The target is a winged helix-turn-helix transcriptional regulator from Methanomicrobiales. Its binding site lies on helices that present positively charged side chains, several serines and an exposed tyrosine.

Target sequence: MAVPDEVRQAIEEQGGVEALARQLPDAERLRAESRRFHTLSDPIRLSILHLLSAQPLCVCVIKDVLHVPDSKLSYHLSVLQSTGLIRGERQANWIVYHETPFGRQLIRLVQDLSRLDQEGGAVESSSANV

Starting minibinder, 86 residues: QPSVNELYYVEKESDDYAYIQLELDEDDDEDIEYTEDNVTVKKKGNTLTVEWDGDEYEFELGKGNYSVFVEAFGGDLPIFIAREEQ

Structure prediction before any mutation:
Amino acid sequence: MAVPDEVRQAIEEQGGVEALARQLPDAERLRAESRRFHTLSDPIRLSILHLLSAQPLCVCVIKDVLHVPDSKLSYHLSVLQSTGLIRGERQANWIVYHETPFGRQLIRLVQDLSRLDQEGGAVESSSANV
Amino acid sequence: QPSVNELYYVEKESDDYAYIQLELDEDDDEDIEYTEDNVTVKKKGNTLTVEWDGDEYEFELGKGNYSVFVEAFGGDLPIFIAREEQ
Repeated sequence: MAVPDEVRQAIEEQGGVEALARQLPDAERLRAESRRFHTLSDPIRLSILHLLSAQPLCVCVIKDVLHVPDSKLSYHLSVLQSTGLIRGERQANWIVYHETPFGRQLIRLVQDLSRLDQEGGAVESSSANV
Repeated sequence: QPSVNELYYVEKESDDYAYIQLELDEDDDEDIEYTEDNVTVKKKGNTLTVEWDGDEYEFELGKGNYSVFVEAFGGDLPIFIAREEQ
């Protein structure tokens, strides 16, 4: 494969292509990372996580805020729970959902990304004016 | 064993992507088949089948209306078949 000399030299300094491949996390870790991002890539699931980042909520409140059908909400709650981002706790006749410690870390990253977009948007806007 | 109103989560090596949401009406007896990428959702009679790249997952439907949710991403296939309340 033809590559620029600088790239070839960098590859050789790293110990060749096989050494570069060993720098990757293993396939199982990459799958877990991908699953988490795909779980987050749905607006309804993101909305649920944002609501729960402020306080635990019962299903009825989540439904009232999001205005989605019961079946759709049940699906998304099930996916979030199955992927370890939320957990349900029975309180009398209600199920109250909490973010897990891991889910809280993930939504914190999403919130941090939003702050970066606000700052990066100002920089990107100045380049668009040139 | 797959069941309605329960998340059925499948994992395997795949690069398929699908986001399928269907509504099944009790009064509609027509067969249904919808495919996105290598994910197919079929309804024939009271049997709902999800096919994914050569594998099949069957769900027996009772009376009533259903909503079907199937996503394929990153080697994951959550399947959820919800029986709607009357």

In the starting design, binder F69 and F80 lay against target Y75, while binder E11, E71 and D76 formed salt bridges with target arginines. Each variant was built on the best design so far, called the template, and compared with it. All structures and effects on binding were computed, not measured in experiments.

## Variant 1: G75A+E84F

Both mutations fell in binder loops, where G75 grazed target R31 and E84 hydrogen-bonded to target S71. Predicted binding was reduced. The variant could not be placed reliably on the target, so no contacts explain the result, although losing glycine's flexibility or glutamate's hydrogen bond may have contributed.

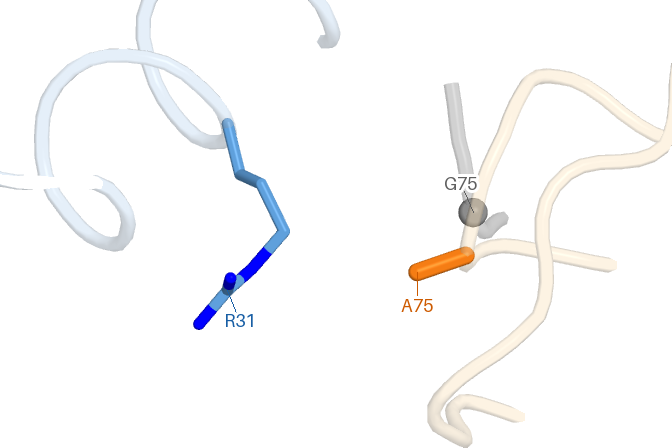
G75A near target R31, with the old side chain in gray, the new one in orange and target residues in blue. The close-ups each come from a single predicted structure, whose polar contacts are dashed; only those that persist from model to model count as bonds in the text.

## Variant 2: L7Y

Binder L7, in a loop, rested against target S78 and V79. Tyrosine here was predicted to be deleterious. It kept the S78 contact and hydrogen-bonded to target S82, but left V79, and binder Y19 lost its hydrogen bond to target D42. Leucine's nonpolar fit against valine may have been worth more than the new polar contact.

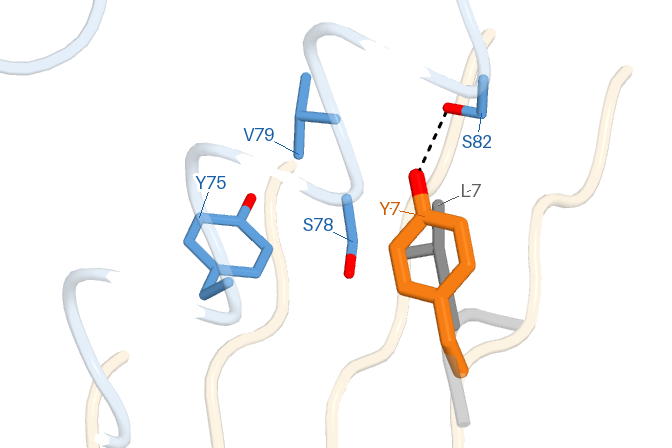
L7Y beside target Y75, S78, V79 and S82.

## Variant 3: F69Y+F80H

On binder strand 7, F69 contacted target S71, K72 and Y75, while F80 on strand 8 met target S74 and Y75. The variant was predicted to bind more weakly. No dependable model of the complex emerged. Both rings became more polar, which could make them costlier to bury, but their effects cannot be separated.

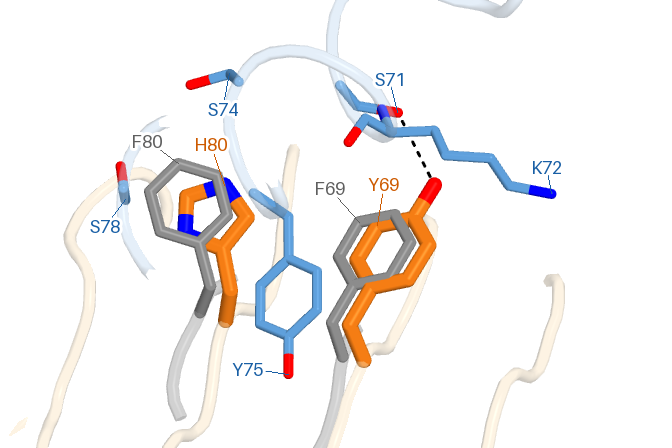
F69Y+F80H with target S71, K72, S74, Y75 and S78.

## Variant 4: Q21E

Q21, on binder strand 2, made only marginal contact with target K72. Glutamate improved predicted binding. E21 formed a salt bridge with K72, probably because it supplied a complementary charge with almost no change in shape. This apparently outweighed the loss of binder Y19's hydrogen bond to target D42 and binder E71's packing against target Y75. The variant became the template.

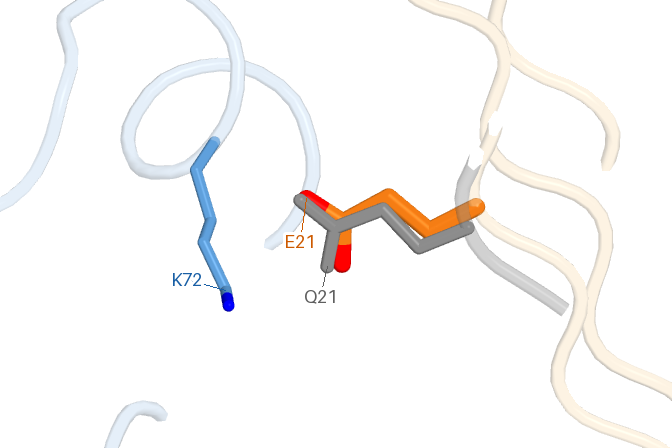
Q21E next to target K72.

## Variant 5: E21K+E84Q

This pair reversed the charge of binder E21, the partner of target K72, and neutralized binder E84, the partner of target S71. Predicted binding fell sharply. The binding geometry was uncertain, but lysine at position 21 would be expected to repel K72. E84Q may have added to the cost.

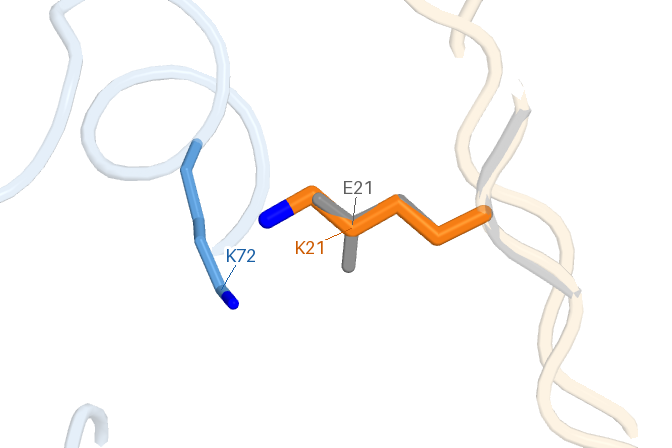
E21K near target K72, with the variant superimposed on the template's pose.

## Variant 6: Y9R+Y17N

Binder Y9, on strand 1, lay against target S82 and T83, and the loop residue Y17 against target H38. Replacing both was predicted to be beneficial. R9 hydrogen-bonded to S82, whereas N17 had no lasting target contact. Elsewhere, binder S67 gained a hydrogen bond to target S71, and binder P78 lost its packing against target V79. A long, flexible hydrogen-bond donor may suit S82, though neither mutation was tested alone. Both entered the template.

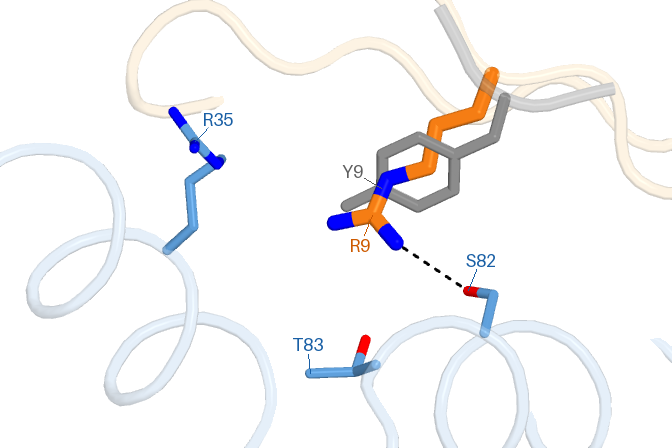
Y9R with target R35, S82 and T83.

## Variant 7: E71Q+F73Q

On binder strand 7, E71 formed a salt bridge with target R45 and hydrogen bonds to target H38 and Y75, while F73 leaned on target S34 and H38. The variant was predicted to bind far more weakly. Q71 retained only the Y75 bond. Q73 still touched H38 and made a backbone hydrogen bond with it, but binder G74 lost its backbone bond to target R35, and binder L7 left Y75. Removing both a charge and a ring probably cost more than a new salt bridge from binder E11 to R35 could repay.

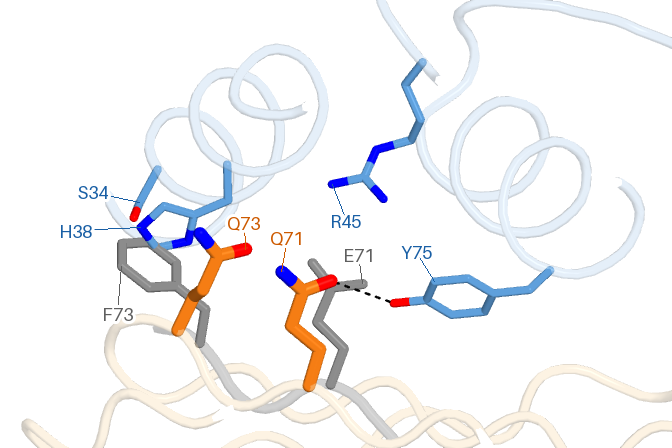
E71Q+F73Q among target S34, H38, R45 and Y75.

## Variant 8: L7A+R9K+A82F

In the template, L7 contacted target Y75, S78 and V79, R9 bonded to target S82, and A82 on strand 8 sat against target S71. Together the mutations were predicted to be strongly deleterious. With no trustworthy placement of the binder, the cause remained open. Alanine offers less nonpolar surface than leucine, lysine has less reach than arginine, and phenylalanine may have crowded S71.

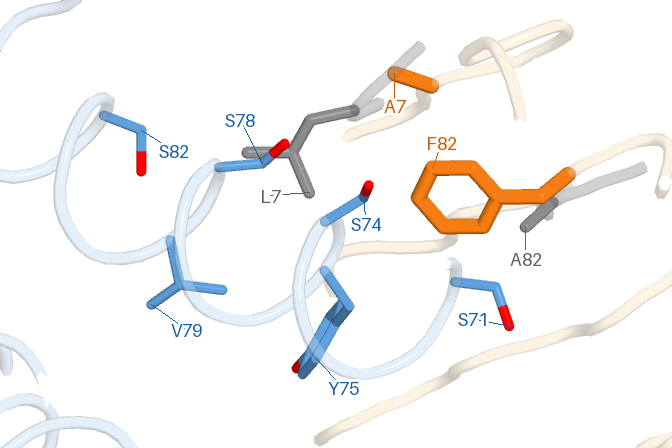
L7A and A82F with target S71, S74, Y75, S78, V79 and S82.

## Variant 9: F73D

Here binder F73, whose ring met target S34 and H38, was mutated alone. Aspartate reduced predicted binding. D73 stayed in contact with H38 and hydrogen-bonded to it, yet the backbone bond between binder G74 and target R35 disappeared. The ring probably both covered target surface and helped position the adjoining loop.

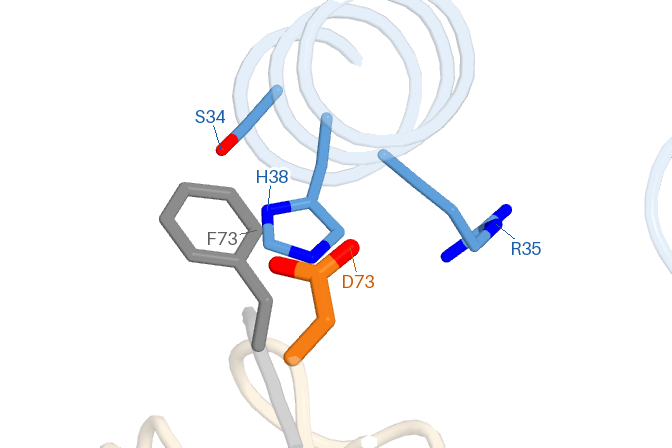
F73D beside target S34, R35 and H38.

## Variant 10: P78Y+E84Q

Binder P78, on strand 8, only brushed target Y75 and V79, and E84 held its hydrogen bond to target S71. The combination was predicted to be deleterious. Y78 made just glancing contacts with target R35, Y75, S82 and T83, and Q84 let go of S71. Binder D76 gained a salt bridge with R35, while binder E13 met target R31 but also approached the like-charged target E28. The variant seems to have traded a hydrogen bond for a poorly seated ring.

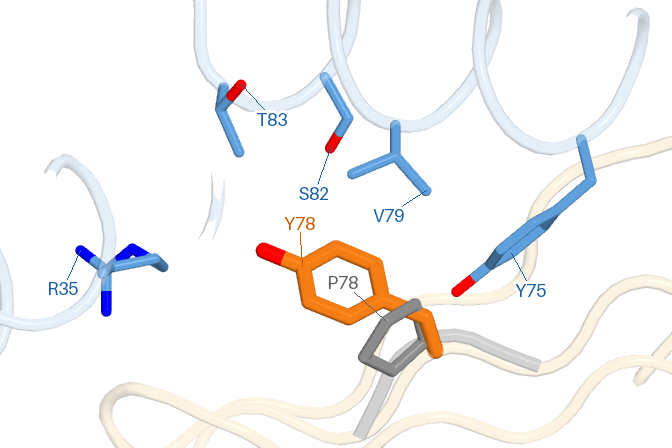
P78Y with target R35, Y75, V79, S82 and T83.

## Variant 11: R9F

Phenylalanine replaced binder R9, which hydrogen-bonded to target S82. Weaker binding was predicted. F9 lay against target R35 instead, and a new salt bridge between binder D76 and R35 did not compensate. This single mutation suggests that arginine's polar contact suited position 9 better than aromatic packing did.

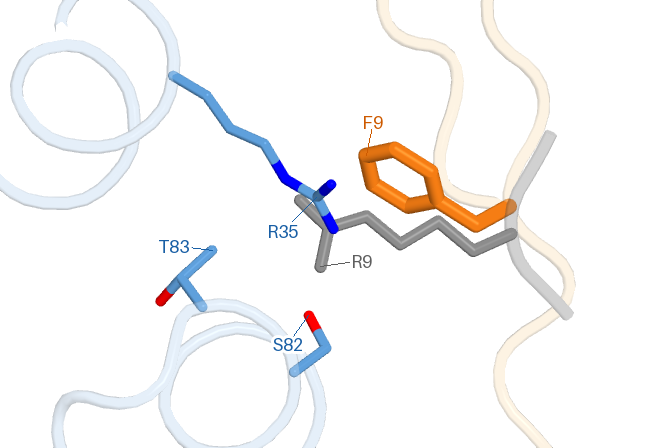
R9F near target R35, S82 and T83.

## Variant 12: F69S

The ring of binder F69 spanned target S71, K72 and Y75. With serine in its place, predicted binding was greatly reduced. S69 reached only Y75, and binder E85 came near the similarly charged target D70. The likeliest reason is that a small polar side chain could not fill the space the ring had occupied.

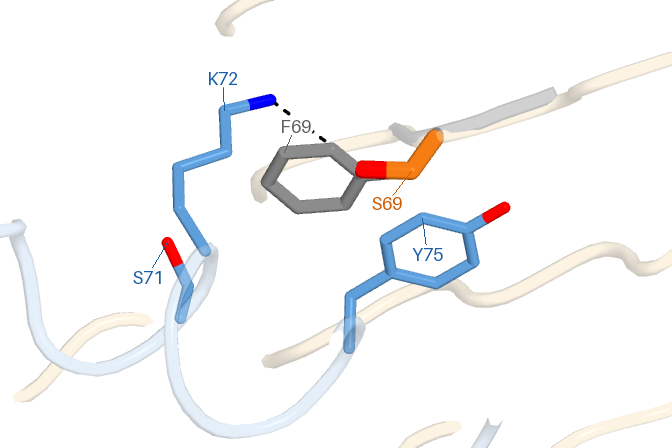
F69S facing target S71, K72 and Y75.

## Variant 13: E71D+F73L

These mutations preserved the charge of binder E71, which engaged target H38, R45 and Y75, and the nonpolar character of F73, which touched target S34 and H38. They were predicted to be highly deleterious. D71 and L73 each contacted only H38. Binder L7 again lost target Y75, and binder G74 its bond to target R35. Aspartate was probably too short to reach R45 and Y75, and leucine may have been a poor substitute for a flat ring.

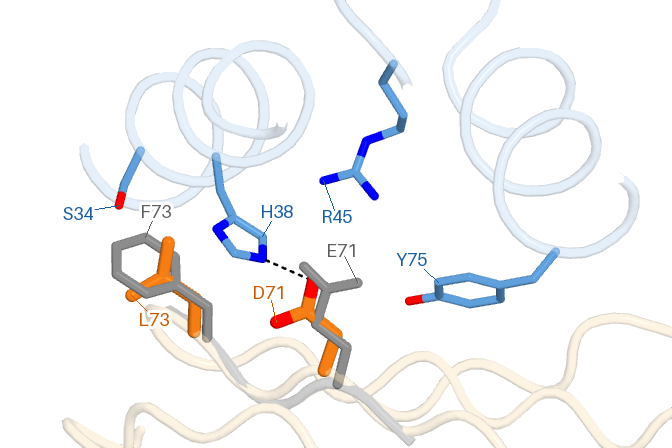
E71D+F73L with target S34, H38, R45 and Y75.

## Variant 14: D76W+P78F+I81V

Along binder strand 8, D76 rested on target R35, P78 skimmed target Y75 and V79, and I81 had no persistent target contact. This variant was predicted to bind more tightly. W76 packed against target R35 and T83, F78 settled onto Y75, V79 and T83, and V81 stayed out of steady contact.

Binder R9 added a hydrogen bond to the backbone of target S82, binder E11 a salt bridge with R35, and binder S14 a backbone hydrogen bond with target R31, although binder E71 lost its bond to target H38. The rings plausibly buried surface that had been loosely covered, with phenylalanine perhaps seating better than the earlier tyrosine because it had no hydroxyl to accommodate. No single mutation can be credited, and all three were carried into the template.

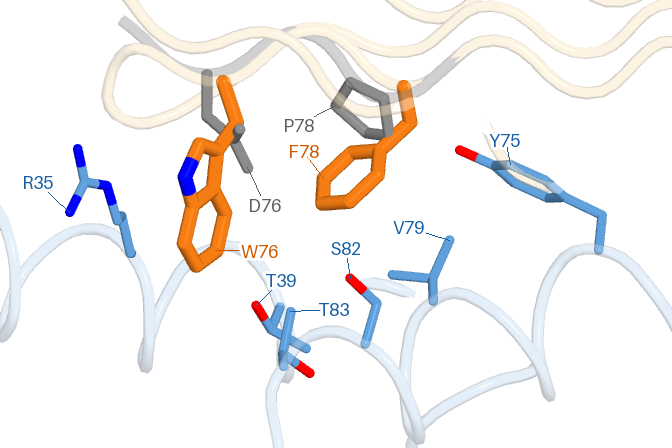
D76W and P78F with target R35, T39, Y75, V79, S82 and T83.

## Variant 15: E84D

Binder E84, hydrogen-bonded to target S71, was shortened by one methylene group. The change was predicted to be essentially neutral, and the template was kept. D84 made only faint contact with S71, which suggests that this hydrogen bond mattered little, at least while the negative charge remained.

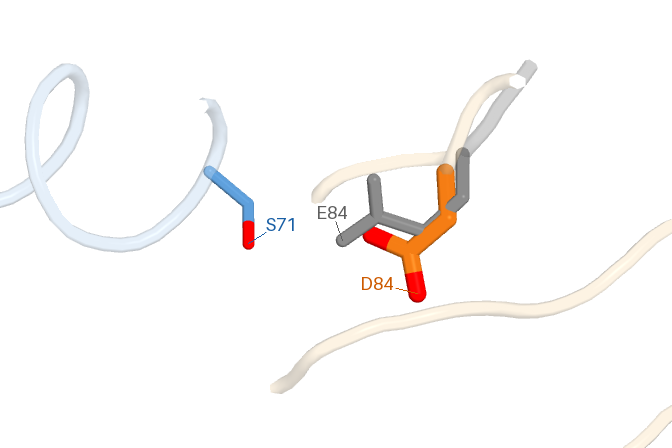
E84D next to target S71.

## Variant 16: E11R+E84Q

Binder E11, on strand 1, paired with target R35, while E84 bonded to target S71. Predicted binding was reduced. R11 found a salt bridge with target E28 but put its positive charge close to R35, and Q84 had no stable partner. Repulsion from R35 is a reasonable explanation, though E84Q, never tested alone, may share responsibility.

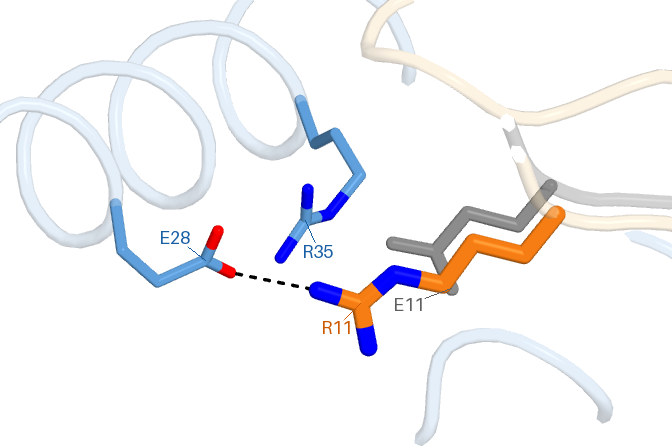
E11R with target E28 and R35.

## The resulting design

The best design was variant 14, which carried Y9R+Y17N+Q21E+D76W+P78F+I81V. It was predicted to bind far more tightly than the starting design, and its interface was modelled with confidence.

Final sequence: QPSVNELYRVEKESDDNAYIELELDEDDDEDIEYTEDNVTVKKKGNTLTVEWDGDEYEFELGKGNYSVFVEAFGGWLFIFVAREEQ

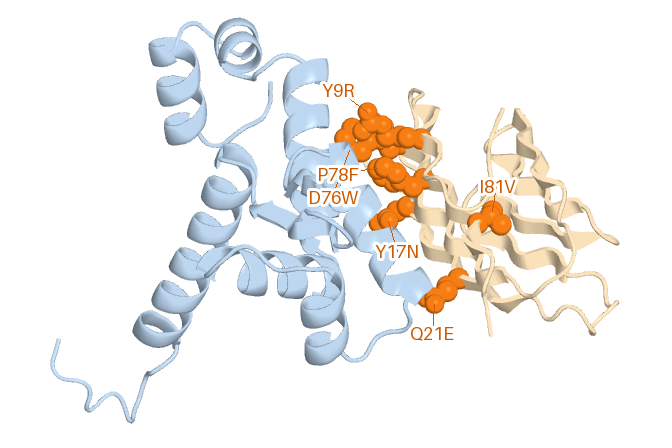
The whole final complex, with the target in pale blue, the binder in pale orange and side chains that differ from the start as orange spheres.

## What this target wants from a binder

The predictions favored a nonpolar core around target Y75, built from binder F69, F78, F80 and L7, with F73 against target H38 and W76 against target R35 and T83. Single mutations supported L7, F73 and especially F69, whereas W76 and F78 were supported only within a combination.

Around that core, they favored glutamates facing the target's positive charges: binder E21 opposite K72, E71 opposite R45 and E11 opposite R35. Polar side chains met the target's serines, with binder R9 at S82 and binder S67 and E84 at S71, beside the small binder A82. Position 84 accepted aspartate about equally well.

The predictions argued against shrinking the core rings or making them more polar, placing positive charges opposite target K72 or R35, and shortening or neutralizing binder E71, although several of these warnings rest on combined mutations. They also disfavored giving up established nonpolar packing for a new hydrogen bond, as happened at binder positions 7 and 73.